A nanobody against the Lactobacillus DUF2087 domain-containing protein

Target sequence: MGNQMMENKEIIARYLDNNGVVKTWPAKAKKRLLILQYLATKFEPTKKYSEQEVNLILMKYISDYVTRRRDLVENHLLSRTDDGRTYWLNTDASSSKN

Starting nanobody: QVQLQESGGGLVQAGGSLRLSCAASGTLSNVRATGWYRQAPGKERELVAGISSSGSTNYADSVKGRFTISRDNAKNTVYLQMNSLKPEDTAVYYCAVYVENPYGFGIIKVYWGQGTQVTVSS

The predicted pose of the binder on its target:
């Protein structure tokens, strides 16, 4: 049932310390995406955040949080307004009409 | 597989109250949040209220102090109590359940209800 989910947890655990902080930024894009997905889990689906609030959340888990914030947007895990004032967790909600 | 059914909508005079229900059928696991959205004619769908799995709530500014979201875990049902209704609250109201995908770390799937009409007359 969760074979792929089990593997992802094992992969991500290698890059985290005991407190869940990302200590190693992987070389491979697939593993980087898993790290970004992990960071996305730190956001609530129904809340909106300022850029500073996003930074404060991310800095708990990764040192290079400004770059990772941009990666989260570029990989469609976070969405933001054009002026960058408001962020929210990007879900597949906008793609479902039924 | 999750199916959501909203109920409790209808026609009400301004100043009145309605309570919307969103009942889930099927297996619910890994729920991260539930939200109520609304869409008025010619407008985009907007979040009205949300409740996280930990019980934390959030509201649109236009409804703060008038609407209350709550959850009954035993019944797999989320409620939206709407008081002091205004004509501007007229819309189709949808519930949405946010579920973390068990096969994709950190990926959120959303299940939508069919919607219930709320009409507030002056």
């Amino acid at each position: 049932m969760g074979n792929q989910m089990m593997e992802n947890k094992e992969i991500i655990a290698r890059y985290l310390d005991n407190n869940g902080v990302v200590k190693t930024w992987p070389a491979k894009a697939k593993k980087r995406l898993l790290i970004l997905q992990y960071l996305a889990t730190k956001f609530e689906p129904t809340k909106k955040y300022s850029e500073q609030e996003v930074n404060l959340i991310l800095m708990k888990y990764i040192s290079d949080y400004v770059t990772r914030r941009r990666d989260l947007v570029e990989n469609h895990l976070l969405s933001r307004t054009d002026d960058g004032r408001t962020y929210w967790l990007n879900t597949d909600a906008s793609s479902s009409k039924n | 597989q999750v199916q959501l059914q909203e109920s409790g909508g209808g026609l009400v005079q301004a100043g009145g109250s309605l309570r919307l229900s969103c009942a889930a059928s099927g297996t619910l696991s890994n729920v991260r949040a539930t939200g109520w959205y609304r869409q008025a004619p010619g407008k985009e769908r907007e979040l009205v209220a949300g409740i996280s799995s930990s019980g934390s709530t959030n509201y649109a500014d236009s409804v703060k102090g008038r609407f209350t979201i709550s959850r009954d875990n035993a019944k797999n049902t989320v409620y939206l109590q709407m008081n002091s209704l205004k004509p501007e609250d007229t819309a189709v109201y949808y519930c949405a359940v946010y579920v973390e995908n068990p096969y994709g770390f950190g990926i959120i799937k959303v299940y939508w209800g069919q919607g219930t009409q709320v009409t507030v007359s002056s």

Numbering was sequential along each chain, not by an antibody scheme. The site combined a helical surface (target Lys9, Ile12, Gln37, Tyr38), a loop (Phe43 to Thr46) and the stretch from Leu89 onward. Structures and effects alike were predicted by computation, not measured. Each mutant was compared with the reference, the best binder so far.

1. Binder Tyr98 rested on target Pro45, Thr46 and Thr91, while Asn101 grazed target Met5. Together, p.Tyr98Gln and p.Asn101Phe rendered the binder far less sticky in the prediction. No reliable pose emerged, perhaps because glutamine could not replace a ring bridging two target segments.

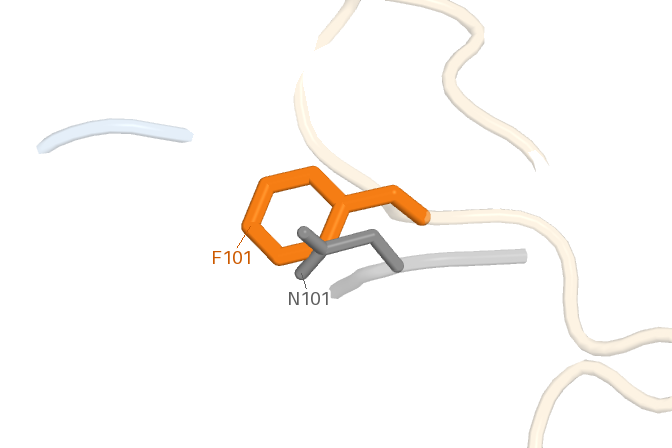
p.Asn101Phe overlaid on the reference pose, old side chain gray and new orange, with no target residue (blue elsewhere) near enough to draw. Each close-up shows one of several predicted models, with close polar atoms joined by dashes; a bond that most other predictions lack is treated as absent in the text.

2. The mutations p.Phe105Leu and p.Val110Tyr replaced contacts with target Lys9, Ile12, Gln37 and Tyr38, and with Thr91 and Ala93, respectively. The predicted hold loosened sharply. The placement was uncertain; tyrosine may have been too bulky beside target Thr91.

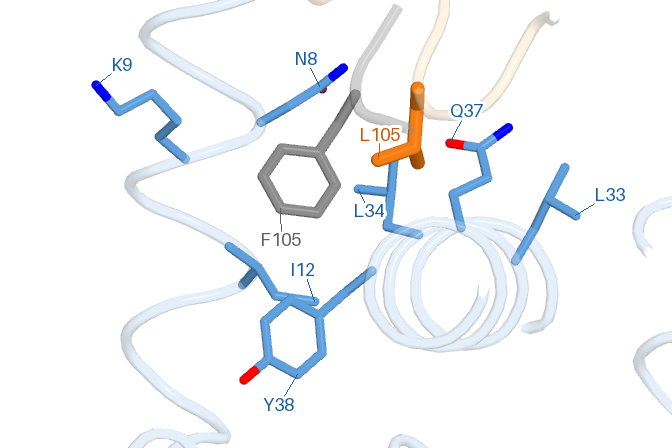
p.Phe105Leu overlaid on the reference pose, near target Lys9, Ile12, Gln37 and Tyr38.

3. Binder Ala33 touched target Pro45, and Val110 touched target Thr91 and Ala93. With p.Ala33Thr and p.Val110His, the binder was expected to bind far less avidly. It found no convincing pose, and either enlarged side chain could have crowded the interface.

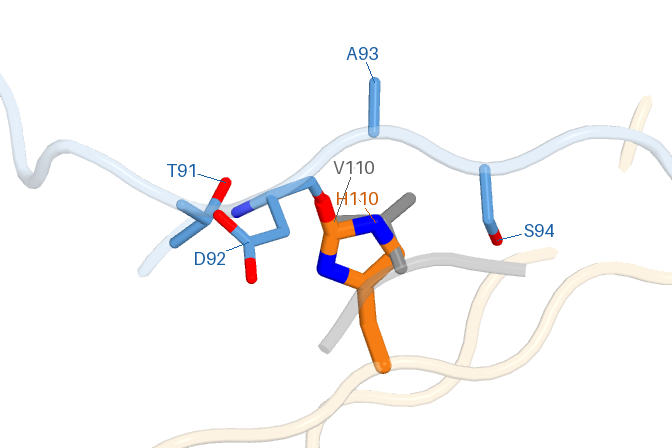
p.Val110His beside target Thr91 to Ser94.

4. The pair p.Phe105Tyr and p.Val110Ala altered the contacts with the target helices and target Thr91 and Ala93. Predicted stickiness stayed about the same, and the reference stood. Tyr105 kept the ring's contacts and added target Thr41, while Ala110 only brushed target Thr91 and Ser95, so gain and loss may have cancelled.

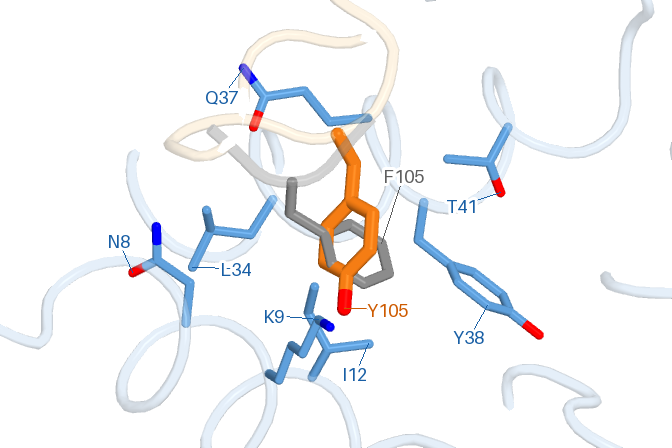
p.Phe105Tyr among target Lys9, Ile12, Gln37, Tyr38 and Thr41.

5. Next, p.Thr34Asp, at a residue skimming target Thr46, accompanied p.Phe105Leu on the helices. The modelled hold was essentially unchanged, and neither was kept. Asp34 stayed peripheral and Leu105 settled against target Met5 and Thr41, suggesting that this patch did not require an aromatic ring.

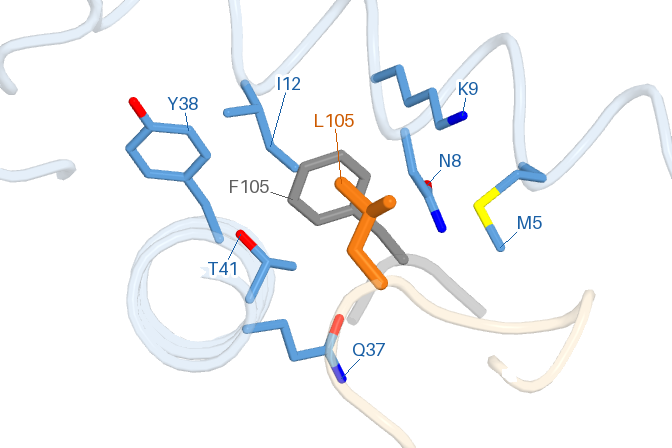
p.Phe105Leu near target Met5, Lys9, Gln37 and Thr41.

6. Binder Gly50 and Ile51 both just reached target Thr46. With p.Gly50Trp and p.Ile51Leu, much less avid binding was predicted. No dependable complex formed, plausibly because tryptophan filled space the target loop needed.

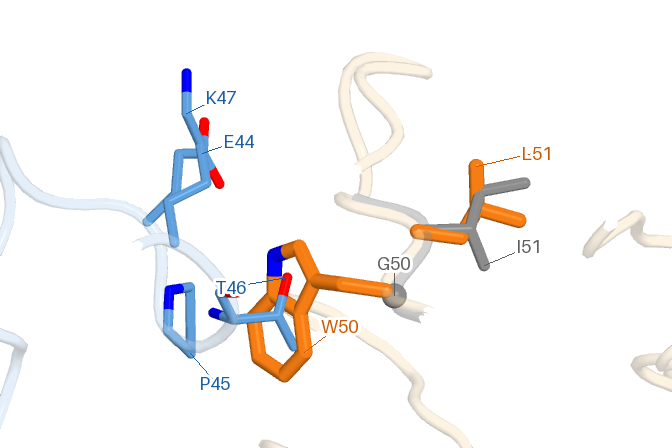
p.Gly50Trp and p.Ile51Leu overlaid on the reference pose, by target Glu44 to Lys47.

7. The mutation p.Glu100Arg reversed a charge lightly touching target Thr41, while p.Phe105Tyr added a hydroxyl at the helices. They rendered the modelled binder far less sticky, with no trustworthy pose. Since Tyr105 had been tolerated in mutant 4, Arg100 was the likelier cause.

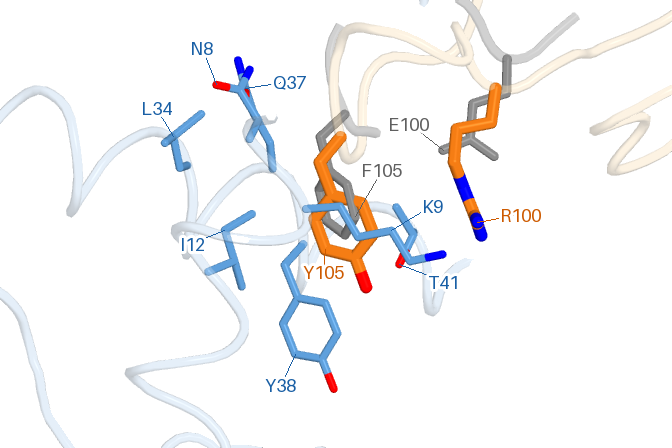
p.Glu100Arg and p.Phe105Tyr with target Lys9, Gln37, Tyr38 and Thr41.

8. Binder Ser52 grazed target Glu44, and Tyr103 lay against target Met1. With p.Ser52Thr and p.Tyr103Trp, the computed hold loosened greatly. The pose was unresolved, and these sparse contacts did not explain why.

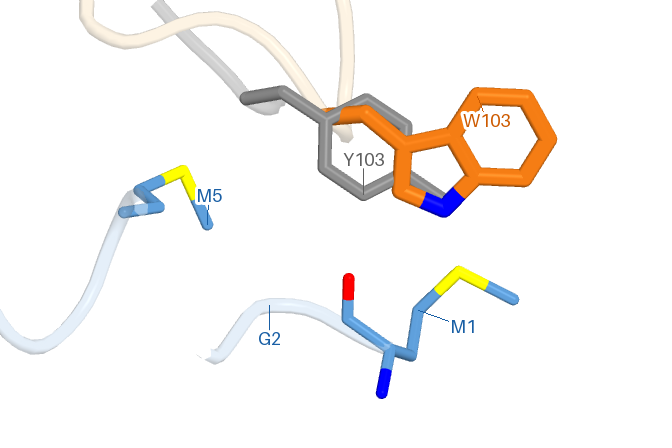
p.Tyr103Trp overlaid on the reference pose, near target Met1, Gly2 and Met5.

9. The pair p.Gly50Ala and p.Ser52Thr added a methyl group to each of two residues brushing target Thr46 and Glu44. Less avid binding was expected. No secure pose appeared, hinting that CDR2 had little spare room against this loop.

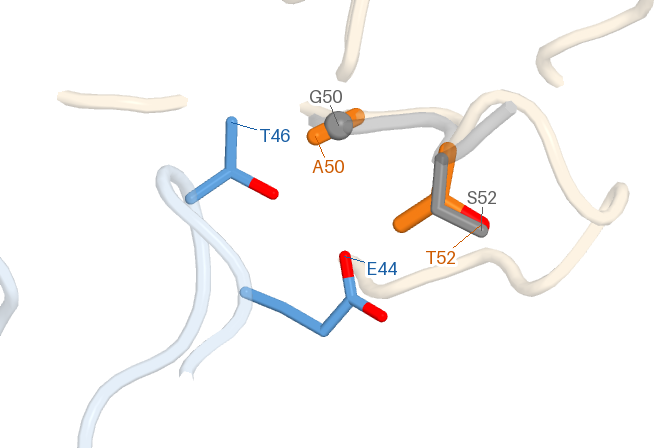
p.Gly50Ala and p.Ser52Thr beside target Glu44 and Thr46.

10. Here p.Phe105Leu, at the helices, was paired with p.Ile108Val, at a residue lying on target Leu89 and Thr91. They rendered the binder stickier in the prediction, and this became the reference. Leu105 met target Met5, Lys9 and Gln37. Val108 kept its packing and gained a backbone-to-backbone hydrogen bond with target Asp92, although binder Ile107 lost target Gln37 and Val110 eased off target Thr91. The shorter side chain may have let the backbones approach.

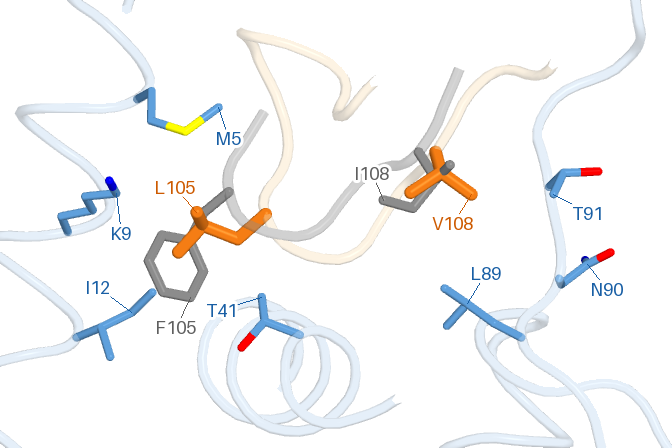
p.Phe105Leu and p.Ile108Val with target Met5, Lys9, Leu89 and Thr91.

11. Binder Gly35 skimmed target Thr46, and Leu105 touched target Met5, Lys9 and Gln37. With p.Gly35Pro and p.Leu105Tyr, the predicted hold slackened severely. No credible pose remained. Tyrosine had fitted before, so proline distorting the binder's fold seemed the likelier explanation.

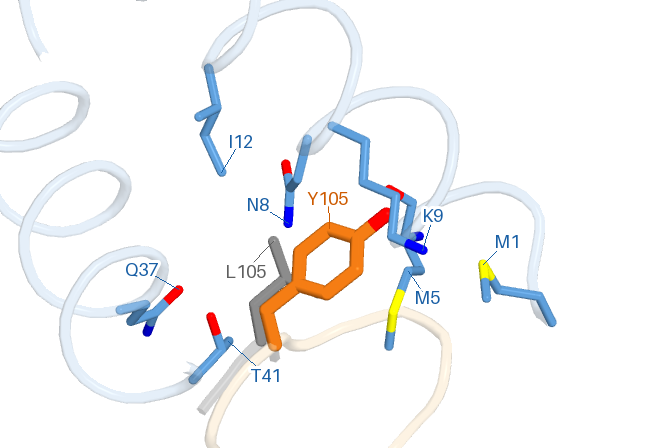
p.Leu105Tyr overlaid on the reference pose, near target Met5, Lys9 and Gln37.

12. The mutations p.Gly50Ile and p.Tyr98Gly changed a slight contact with target Thr46 and the ring on target Pro45, Thr46 and Thr91. Far less avid binding was predicted, without a settled pose. Crowding at binder position 50 and a cavity at 98 could each have contributed.

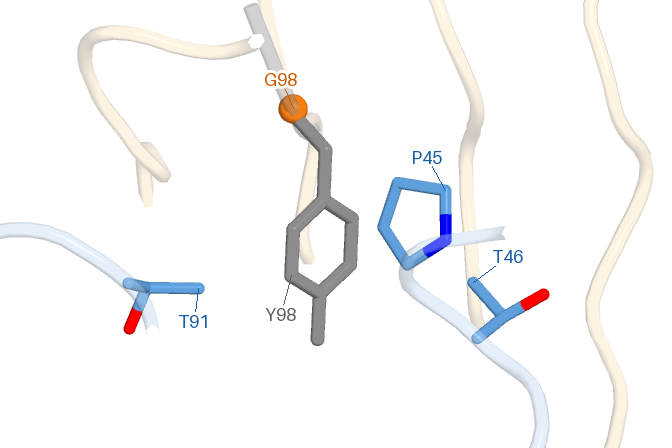
p.Tyr98Gly overlaid on the reference pose, by target Pro45, Thr46 and Thr91.

13. Two hydroxyls were removed by p.Ser56Ala, bordering target Lys47, and p.Tyr98Phe, over target Pro45, Thr46 and Thr91. This rendered the modelled binder less sticky. Ala56 had no consistent contact, but Phe98 kept its partners and Leu105 gained target Ile12 and Tyr38, so the contacts did not readily explain the decline.

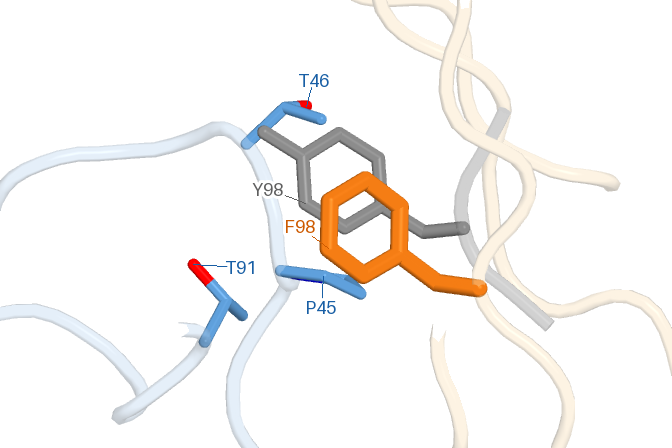
p.Tyr98Phe against target Pro45, Thr46 and Thr91.

14. Binder Arg32 hydrogen-bonded to the backbone of target Thr41 and Phe43 and, like Tyr98, leaned on target Pro45. With p.Arg32Leu and p.Tyr98Phe, the computed hold loosened drastically and the pose became uncertain. Phe98 had docked in mutant 13, which pointed toward the lost arginine.

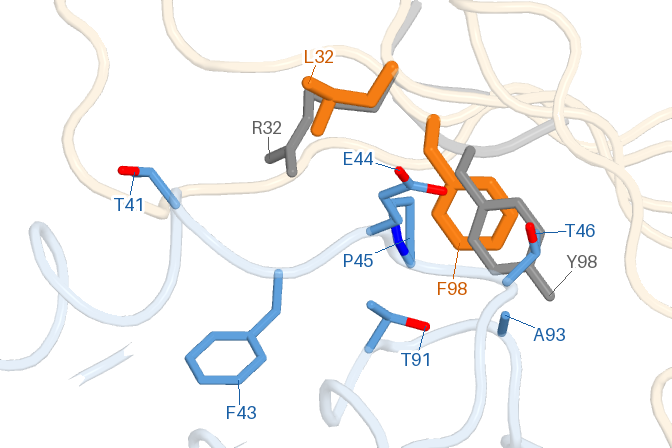
p.Arg32Leu and p.Tyr98Phe around target Thr41, Phe43, Pro45 and Thr46.

15. The same p.Arg32Leu, at the target loop, came with p.Gly106Asn, at a residue brushing target Gln37, Ala40, Thr41 and Leu89. The binder was expected to bind much less avidly. It had no reliable placement; leucine could not donate arginine's hydrogen bonds, and asparagine may have lacked room.

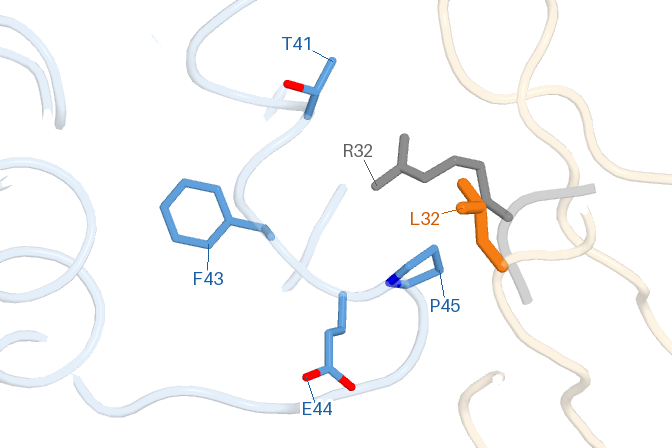
p.Arg32Leu near target Thr41, Phe43, Glu44 and Pro45.

16. Binder Gly104 grazed target Met5 and Gln37, and Lys109 rested on target Ser95. Together, p.Gly104Val and p.Lys109Arg rendered the binder stickier by prediction, and both entered the reference. Val104 pressed against target Gln37, Arg109 formed a salt bridge with target Asp92, and Leu105 traded target Lys9 for Tyr38. Either added packing or charge pairing could have helped.

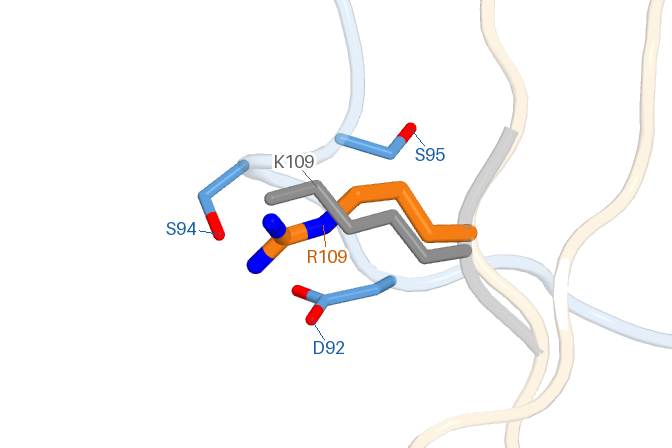
p.Lys109Arg beside target Asp92, Ser94 and Ser95.

17. The pair p.Arg32Phe and p.Arg109Tyr replaced arginines bonded to the target Phe43 backbone and to target Asp92. The predicted hold loosened greatly. The binder docked differently, with Phe32 on target Lys60 and Tyr109 just reaching target Glu44, suggesting that the polar links had helped orient it.

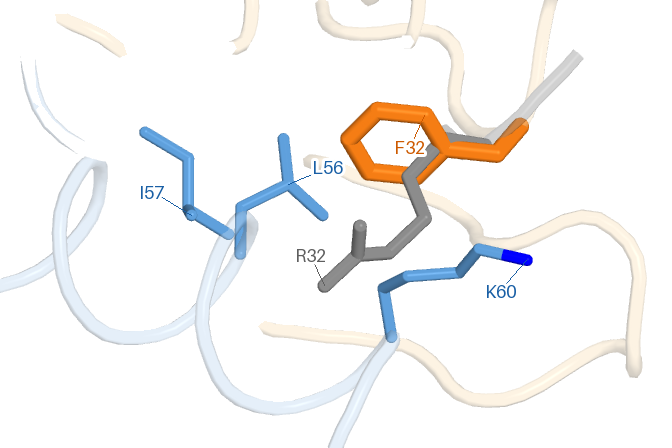
p.Arg32Phe near target Leu56, Ile57 and Lys60, with the old binder overlaid on the new pose.

18. Binder Ile107 lay on target Leu77, while Val110 skimmed target Thr91 and Ser96. With p.Ile107Val and p.Val110Pro, more avid binding was predicted, and this became the reference. Val107 only grazed target Leu77, whereas Pro110 nestled against target Thr91 and Ser95. Both the backbone bond and the salt bridge to target Asp92 disappeared; proline's compact, rigid ring may have compensated by steadying CDR3.

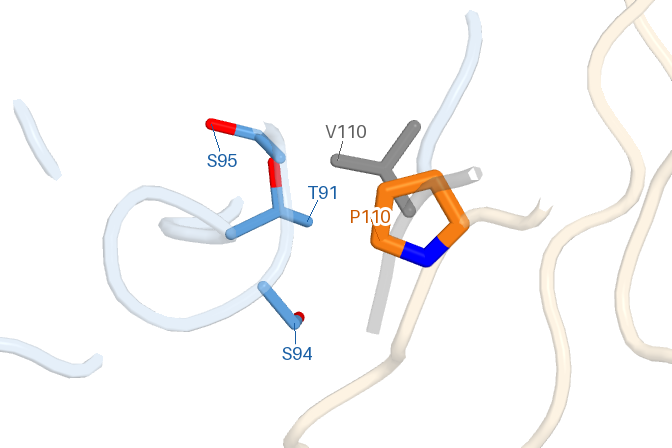
p.Val110Pro beside target Thr91, Ser94 and Ser95.

19. The mutations p.Val107Leu and p.Val108Ile enlarged residues grazing target Leu77 and resting on target Thr91. They rendered the modelled binder less sticky. Leu107 brushed target Asp92, Ile108 added target Pro45, Leu89 and the Asp92 backbone bond, and Arg109 met target Ser95. However, Val104 lost target Gln37, so extra bulk may have shifted CDR3 at the helices.

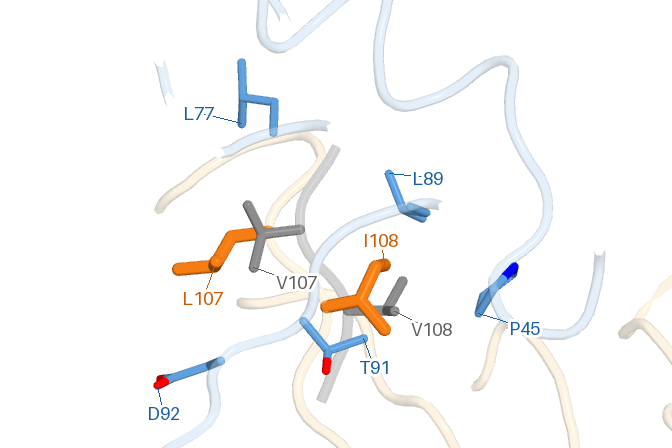
p.Val107Leu and p.Val108Ile with target Pro45, Leu77, Leu89, Thr91 and Asp92.

Mutant 18 was the best overall, carrying p.Gly104Val, p.Phe105Leu, p.Ile107Val, p.Ile108Val, p.Lys109Arg and p.Val110Pro, all in CDR3. It was predicted to bind far better than the start, with moderate confidence in the interface.

Final nanobody: QVQLQESGGGLVQAGGSLRLSCAASGTLSNVRATGWYRQAPGKERELVAGISSSGSTNYADSVKGRFTISRDNAKNTVYLQMNSLKPEDTAVYYCAVYVENPYVLGVVRPYWGQGTQVTVSS

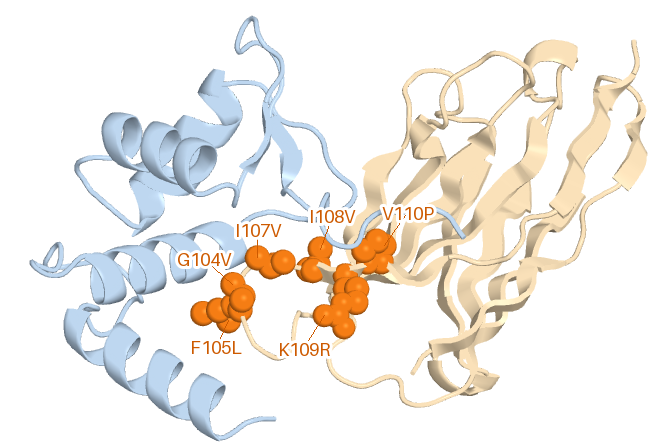
The final complex, target pale blue and binder pale orange, with side chains differing from the start as orange spheres.

The predictions favored preserving the grip on the target loop: binder Arg32 donating hydrogen bonds to the Thr41 and Phe43 backbone, Ala33 on Pro45, Leu47 and hydrogen-bonding Asn58 at Thr46, and Tyr98 spanning Pro45, Thr46 and Thr91. In CDR3 they favored modest aliphatic side chains: Val104 and Leu105 against the target helices, and Val108 and Pro110 against target Thr91. Bonds to target Asp92 appeared dispensable. They disfavored hydrophobic replacements for binder Arg32, loss of Tyr98, any tested side chain at 50, proline at 35 and large aromatic rings at 110. Because mutations always came in pairs, each single-position preference remained an inference.